# Mutational analysis of a minibinder against FlgE

The target was the flagellar biosynthesis protein FlgE from a Gammaproteobacteria bacterium.

Target sequence: MSEISAMNSALSGIRKGYSGMRKNAQDLASMNVKDSGSSTEDMARSIVELKANVLQVKASARVMKAIDETVGSLFDEKT

Starting binder sequence: MSKREKYVKKMFKVLEGFEEELDKLVEIIKSAVENAEPKYPDHLRKMFDILDELEELKNEYDELLEKLKKKLKKAKKKKKK

Backbone model:
Amino acid sequence: MSEISAMNSALSGIRKGYSGMRKNAQDLASMNVKDSGSSTEDMARSIVELKANVLQVKASARVMKAIDETVGSLFDEKT
Amino acid sequence: MSKREKYVKKMFKVLEGFEEELDKLVEIIKSAVENAEPKYPDHLRKMFDILDELEELKNEYDELLEKLKKKLKKAKKKKKK
Repeated sequence: MSEISAMNSALSGIRKGYSGMRKNAQDLASMNVKDSGSSTEDMARSIVELKANVLQVKASARVMKAIDETVGSLFDEKT
Repeated sequence: MSKREKYVKKMFKVLEGFEEELDKLVEIIKSAVENAEPKYPDHLRKMFDILDELEELKNEYDELLEKLKKKLKKAKKKKKK
């Protein structure tokens, strides 16, 4: 919609992606302790979710970079 | 005063805080890898790959932060010195 709305969505995506990455890392750290009940399927799921959250943060960073380049161009042309 | 200047400042502040949290996240993952016995070598390789991606992501955010810092100083009036 607007550049401000897109930037707010990107910041929200970073916060959500980071929160998920932190949860995934904590889960992986506890699974590496010798607890029964943890399985390779549980570890694989946590790794897949960690990767997906990293991609979410990367995508949000690319959106922010694109908006920053657009805002910079607007300053040069409109002032 | 400008809404664009306030927005850029808010963005810089959020990204600065995220960089600190990313360092903490990297340390948690490194600890999990170091404490893991080599029972799951394929999973460990993927965790190392993710650590590499997080370091590259940190570098991208550092560069973006520096660019935003310079833009904020130029867009907002400078202190005289």

All structures and effects on binding were computed, and none was tested experimentally.

1. The first variant combined phenylalanine in place of Tyr7, histidine in place of Leu25 and proline in place of Leu64, and underperformed the starting binder in silico. Neither could be placed reliably on the target, so contacts offered no explanation. Proline may have disrupted the binder's second helix, although its effect was not isolated. The starting binder remained the template.

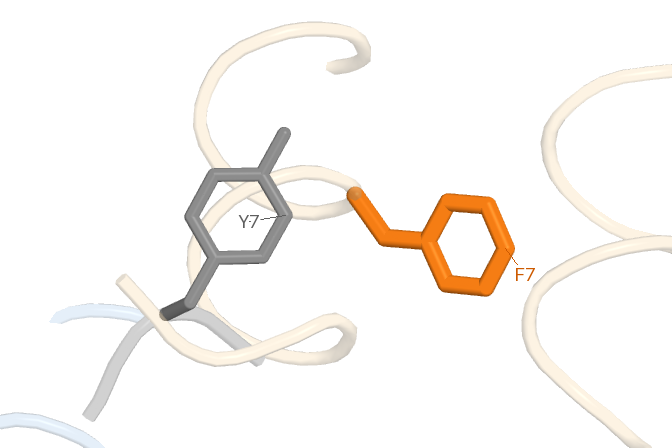
Phenylalanine (orange) in place of Tyr7 (gray), with the old binder overlaid on the new pose and no target residue (otherwise blue) near enough to draw. Throughout, dashed lines are the polar contacts of just the one model drawn; the text follows the consensus of the predictions, so the two can differ.

2. Leucine in place of Glu60 was predicted to bind more tightly and gave the new template. The binder now had a credible pose, with Leu60 of its second helix lightly touching target Ala61 and Arg62. Leucine favors helices and may have suited the small nonpolar alanine better than a carboxylate did.

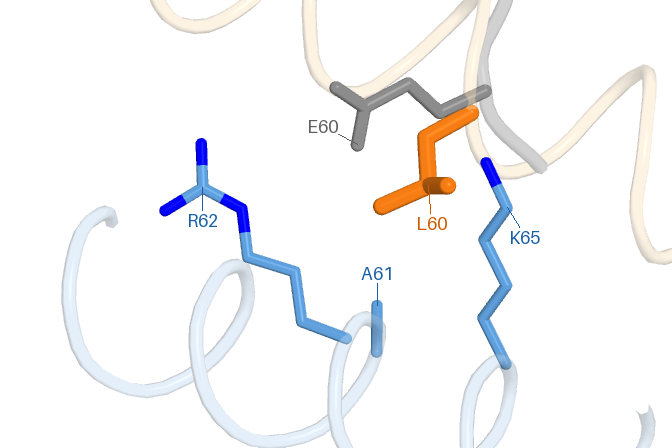
Leucine in place of Glu60, with target Ala61, Arg62 and Lys65.

3. With glycine in place of Lys10, arginine in place of Lys67 and phenylalanine in place of Leu68, predicted affinity was higher, and all three mutations were retained. Lys67 had only grazed target Asp68 and Glu69, whereas arginine formed salt bridges to both. Binder Phe68 gained a faint contact with target Met7, and position 10 lost its marginal contacts. The salt bridges were a plausible cause, but no mutation was tested alone.

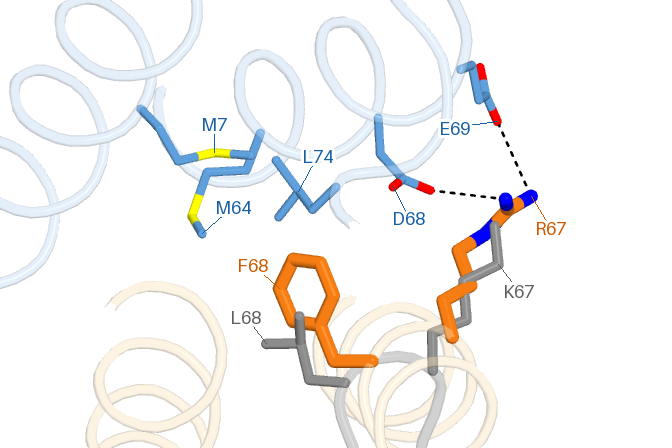
Arginine in place of Lys67 and phenylalanine in place of Leu68, with target Met7, Asp68 and Glu69.

4. Lysine in place of Leu25 was computed to be unfavorable and was discarded. Both side chains lay against target Tyr18, Met21 and Arg22. Lysine probably paid a penalty for bringing a positive charge into a largely nonpolar site beside an arginine.

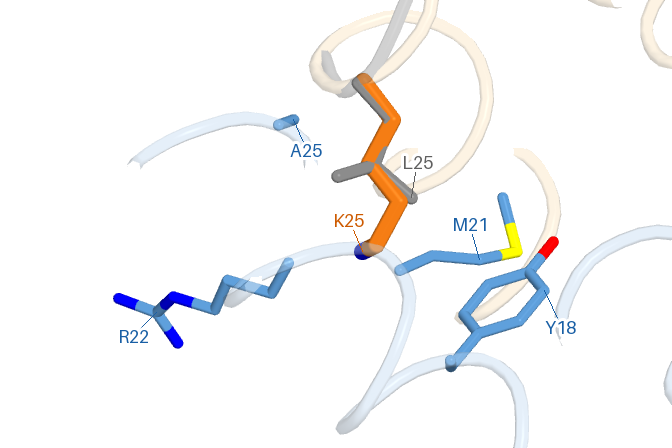
Lysine in place of Leu25, with target Tyr18, Met21 and Arg22.

5. A variant with isoleucine in place of Phe18 was predicted to bind more weakly, so phenylalanine stayed. Isoleucine still met target Ile14 and Tyr18, but lost the packing against Arg15 and a backbone hydrogen bond with Tyr18. The salt bridge from binder Glu21 to target Arg22 also disappeared. The broad aromatic ring apparently covered this surface better.

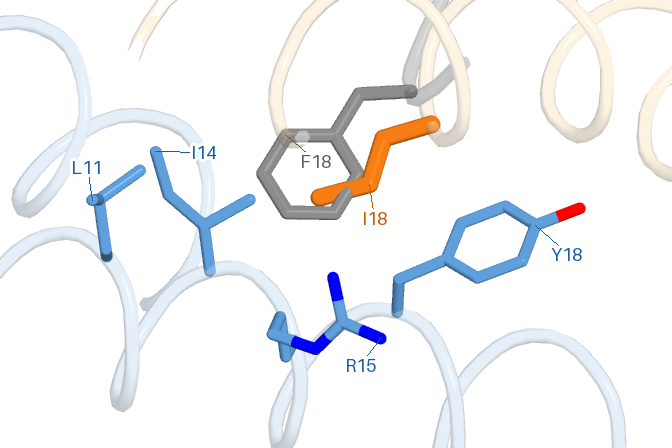
Isoleucine in place of Phe18, with target Ile14, Arg15 and Tyr18.

6. Leucine in place of Tyr7 was expected to reduce affinity and was not kept. Tyrosine had rested against target Ile4, Met7 and Asn8 and hydrogen-bonded to the asparagine. Leucine retained only the nonpolar partners, suggesting that tyrosine's reach and hydroxyl group were useful here.

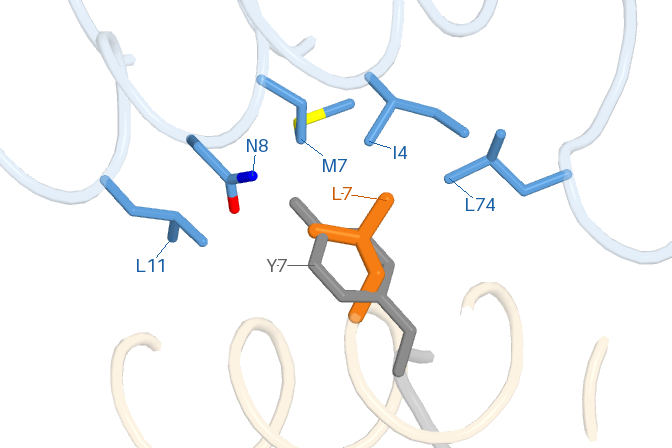
Leucine in place of Tyr7, with target Ile4, Met7 and Asn8.

7. With leucine in place of Lys71, predicted affinity was lower, and the template stood. Contact with target Phe75 persisted, but the salt bridge to target Asp68 was lost, as was that between binder Arg67 and target Glu69. This acidic patch appeared to favor positively charged partners.

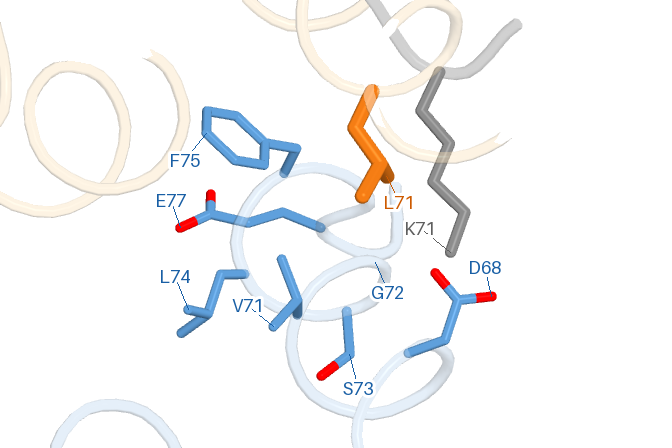
Leucine in place of Lys71, with target Asp68, Ser73 and Phe75.

8. Threonine in place of Leu22 outperformed the template in silico and was carried forward. Leucine, on the binder's first helix, had packed against target Tyr18, whereas threonine hydrogen-bonded to it. A small polar side chain may have accommodated the tyrosine better while satisfying its hydroxyl group.

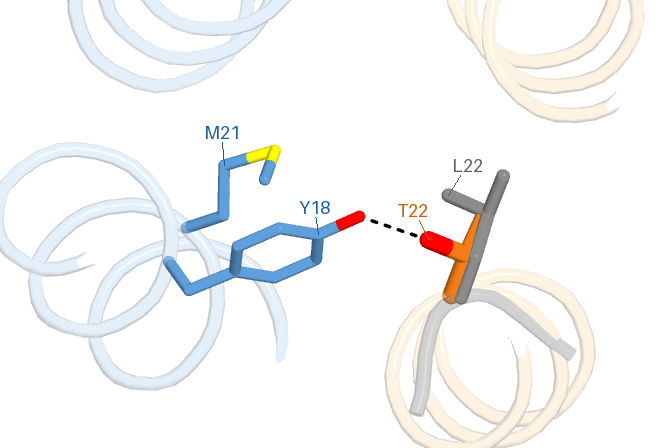
Threonine in place of Leu22, with target Tyr18 and Met21.

9. The variant carrying leucine in place of Glu53 was predicted to bind far more weakly and was rejected. Glutamate had contacted target Lys51 and formed a salt bridge with Lys58. Leucine instead met target Val54, and the pose shifted, separating binder Met11 from target Leu11 and binder Leu15 from target Met64. The charge pair probably helped hold the helices in register.

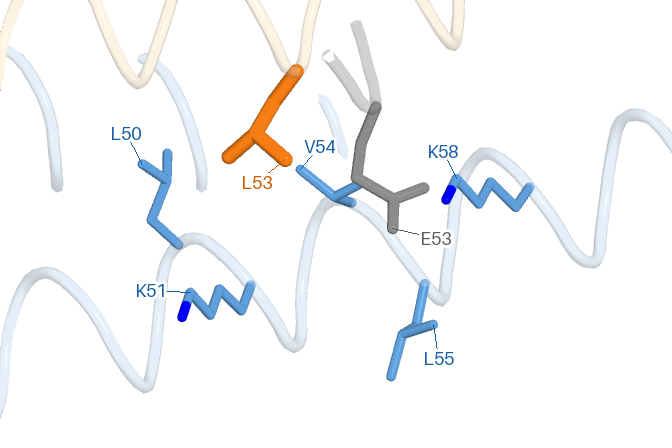
Leucine in place of Glu53, with target Lys51, Val54 and Lys58.

10. Threonine in place of Ile28, leucine in place of Glu53 and arginine in place of Lys78 were together computed to be unfavorable, and none was adopted. The salt bridge to target Lys58 was again lost and the binder again moved. Position 28 exchanged target Ala25 for Arg22 and Gln26, while Arg78 gained a hydrogen bond to the backbone of target Phe75. Given the preceding variant, loss of Glu53 was the likeliest cause.

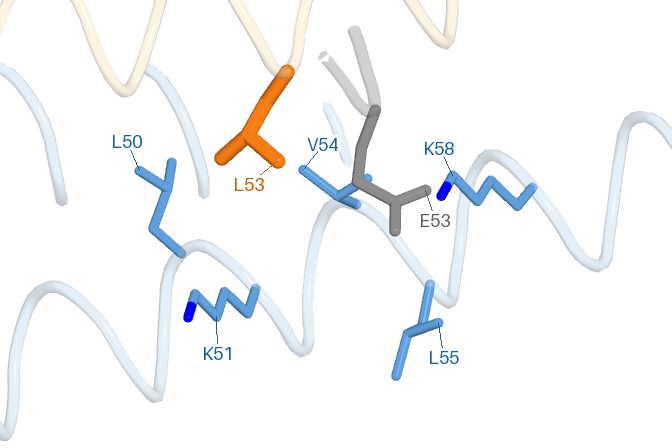
Leucine in place of Glu53, with target Leu50, Val54 and Lys58.

11. Histidine in place of Lys78 left predicted affinity about the same, and the template kept lysine. Neither residue, near the binder's C-terminus, made a lasting contact with the target.

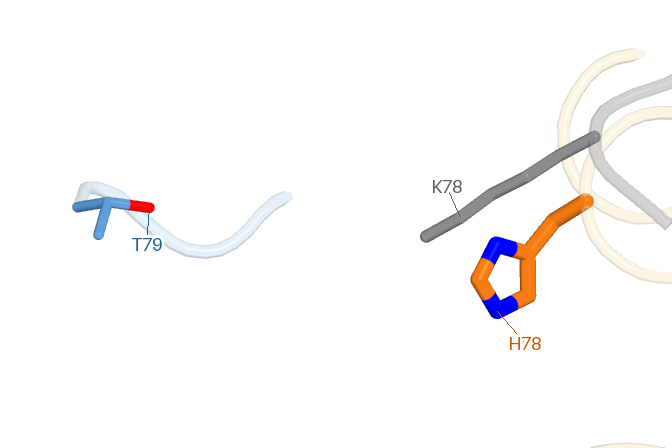
Histidine in place of Lys78, with target Thr79.

12. Leucine in place of Tyr61 was expected to enhance affinity and entered the template. Tyrosine had packed against and hydrogen-bonded to target Tyr18, whereas leucine only brushed target Tyr18 and Ala61, so local contacts did not explain the gain. The smaller residue may have let the helices settle, since binder Val14 now reached target Leu11 and binder His43 hydrogen-bonded to the backbone of target Thr40.

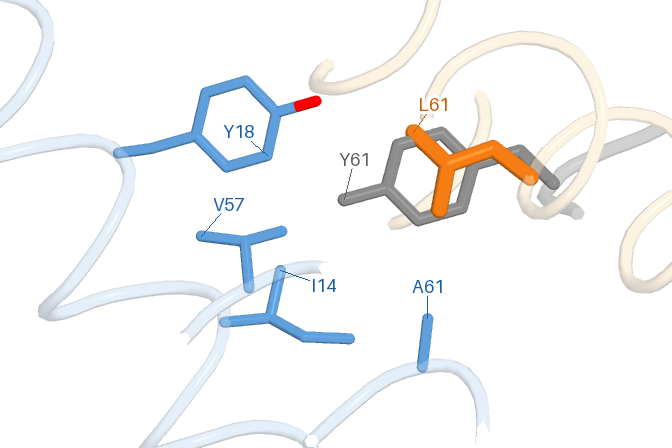
Leucine in place of Tyr61, with target Tyr18, Val57 and Ala61.

13. Valine in place of Ala32 was computed to be roughly neutral and was not retained. It packed against target Leu28, Ala29 and Asn32, where alanine had made a backbone hydrogen bond with Asn32. The added packing may have been offset by losses elsewhere, including the bond from binder His43 to target Thr40.

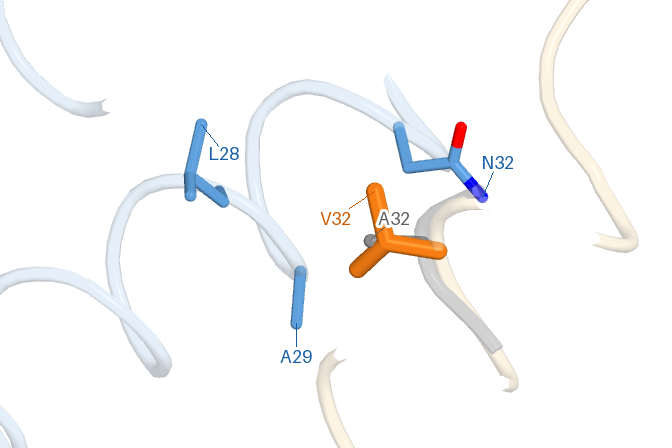
Valine in place of Ala32, with target Leu28, Ala29 and Asn32.

14. A variant with glutamate in place of Arg4, arginine in place of Asn35 and leucine in place of Met47 performed much like the template in silico and did not replace it. These positions still touched target Phe75, Asn32 and Ile47, respectively. The hydrogen bond from Arg4 to the backbone of target Leu74 was lost without evident net cost.

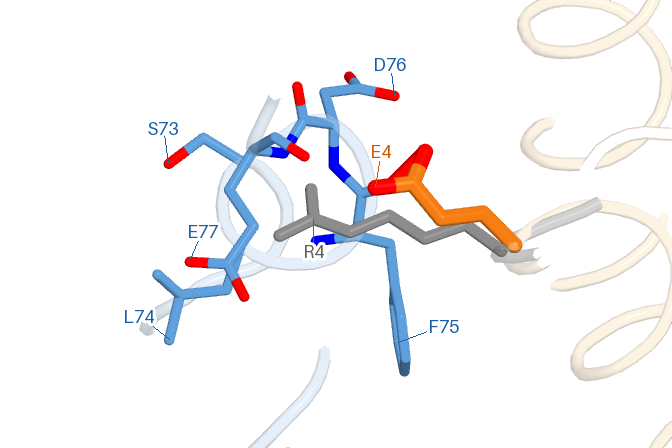
Glutamate in place of Arg4, with target Leu74, Phe75 and Asp76.

15. Combining threonine in place of Ile28, valine in place of Ala32 and arginine in place of Lys70 had little effect on predicted affinity, leaving the template unchanged. Threonine preserved the contact with target Ala25, valine repeated its earlier exchange of contacts, and position 70 had no stable target partner before or after.

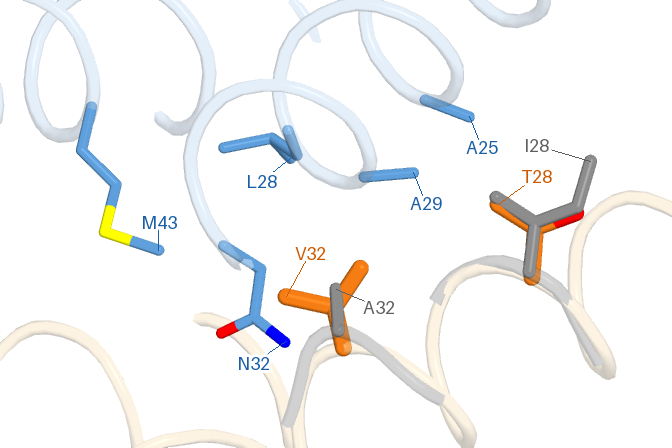
Valine in place of Ala32 and threonine in place of Ile28, with target Ala25, Leu28 and Asn32.

16. Glutamate in place of Asp49 was not expected to alter affinity appreciably and was not adopted. Aspartate had made no persistent contact, and the longer glutamate only just reached target Lys51, presumably too loosely to matter.

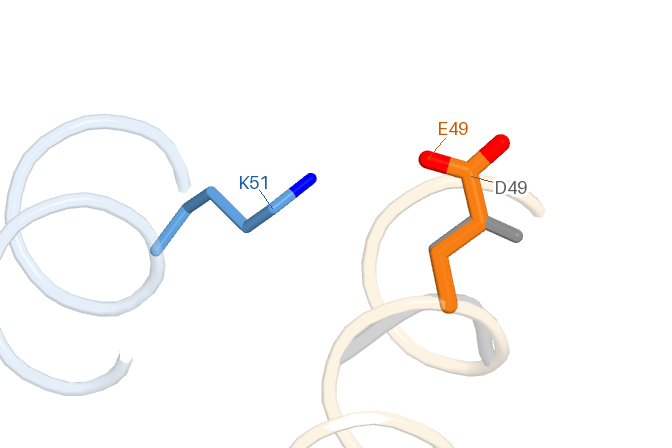
Glutamate in place of Asp49, with target Lys51.

The best design was variant 12, which carried Gly10, Thr22, Leu60, Leu61, Arg67 and Phe68. It far outperformed the starting binder in silico, and its interface was modeled with confidence.

Final binder sequence: MSKREKYVKGMFKVLEGFEEETDKLVEIIKSAVENAEPKYPDHLRKMFDILDELEELKNLLDELLERFKKKLKKAKKKKKK

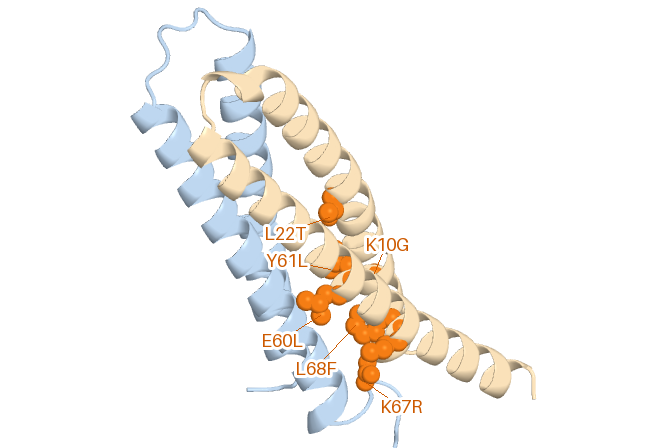
The final complex, with the target in pale blue, the binder in pale orange and the mutated side chains as orange spheres.

Overall, the predictions favored a binder whose two helices combined nonpolar packing with matched charges. On the first helix, they preferred aromatic residues at position 7, against target Ile4, Met7 and Asn8, and at position 18, against target Ile14, Arg15 and Tyr18. Around target Tyr18, they favored a small hydrogen-bonding residue at binder position 22 and leucines at 25 and 61. On the second helix, Leu57, Leu60 and Leu64 covered the target from Val57 to Lys65. Flanking these leucines, the models favored an acidic residue at 53, facing target Lys58, and basic residues at 67 and 71, facing the patch formed by target Asp68 and Glu69.

The predictions argued most strongly against replacing binder Glu53 with a nonpolar residue. They also disfavored leucine at 71, a positive charge at 25, smaller aliphatic residues at 7 or 18 and, less certainly, proline within a helix. Added contacts near binder positions 32 and 49 brought no computed benefit.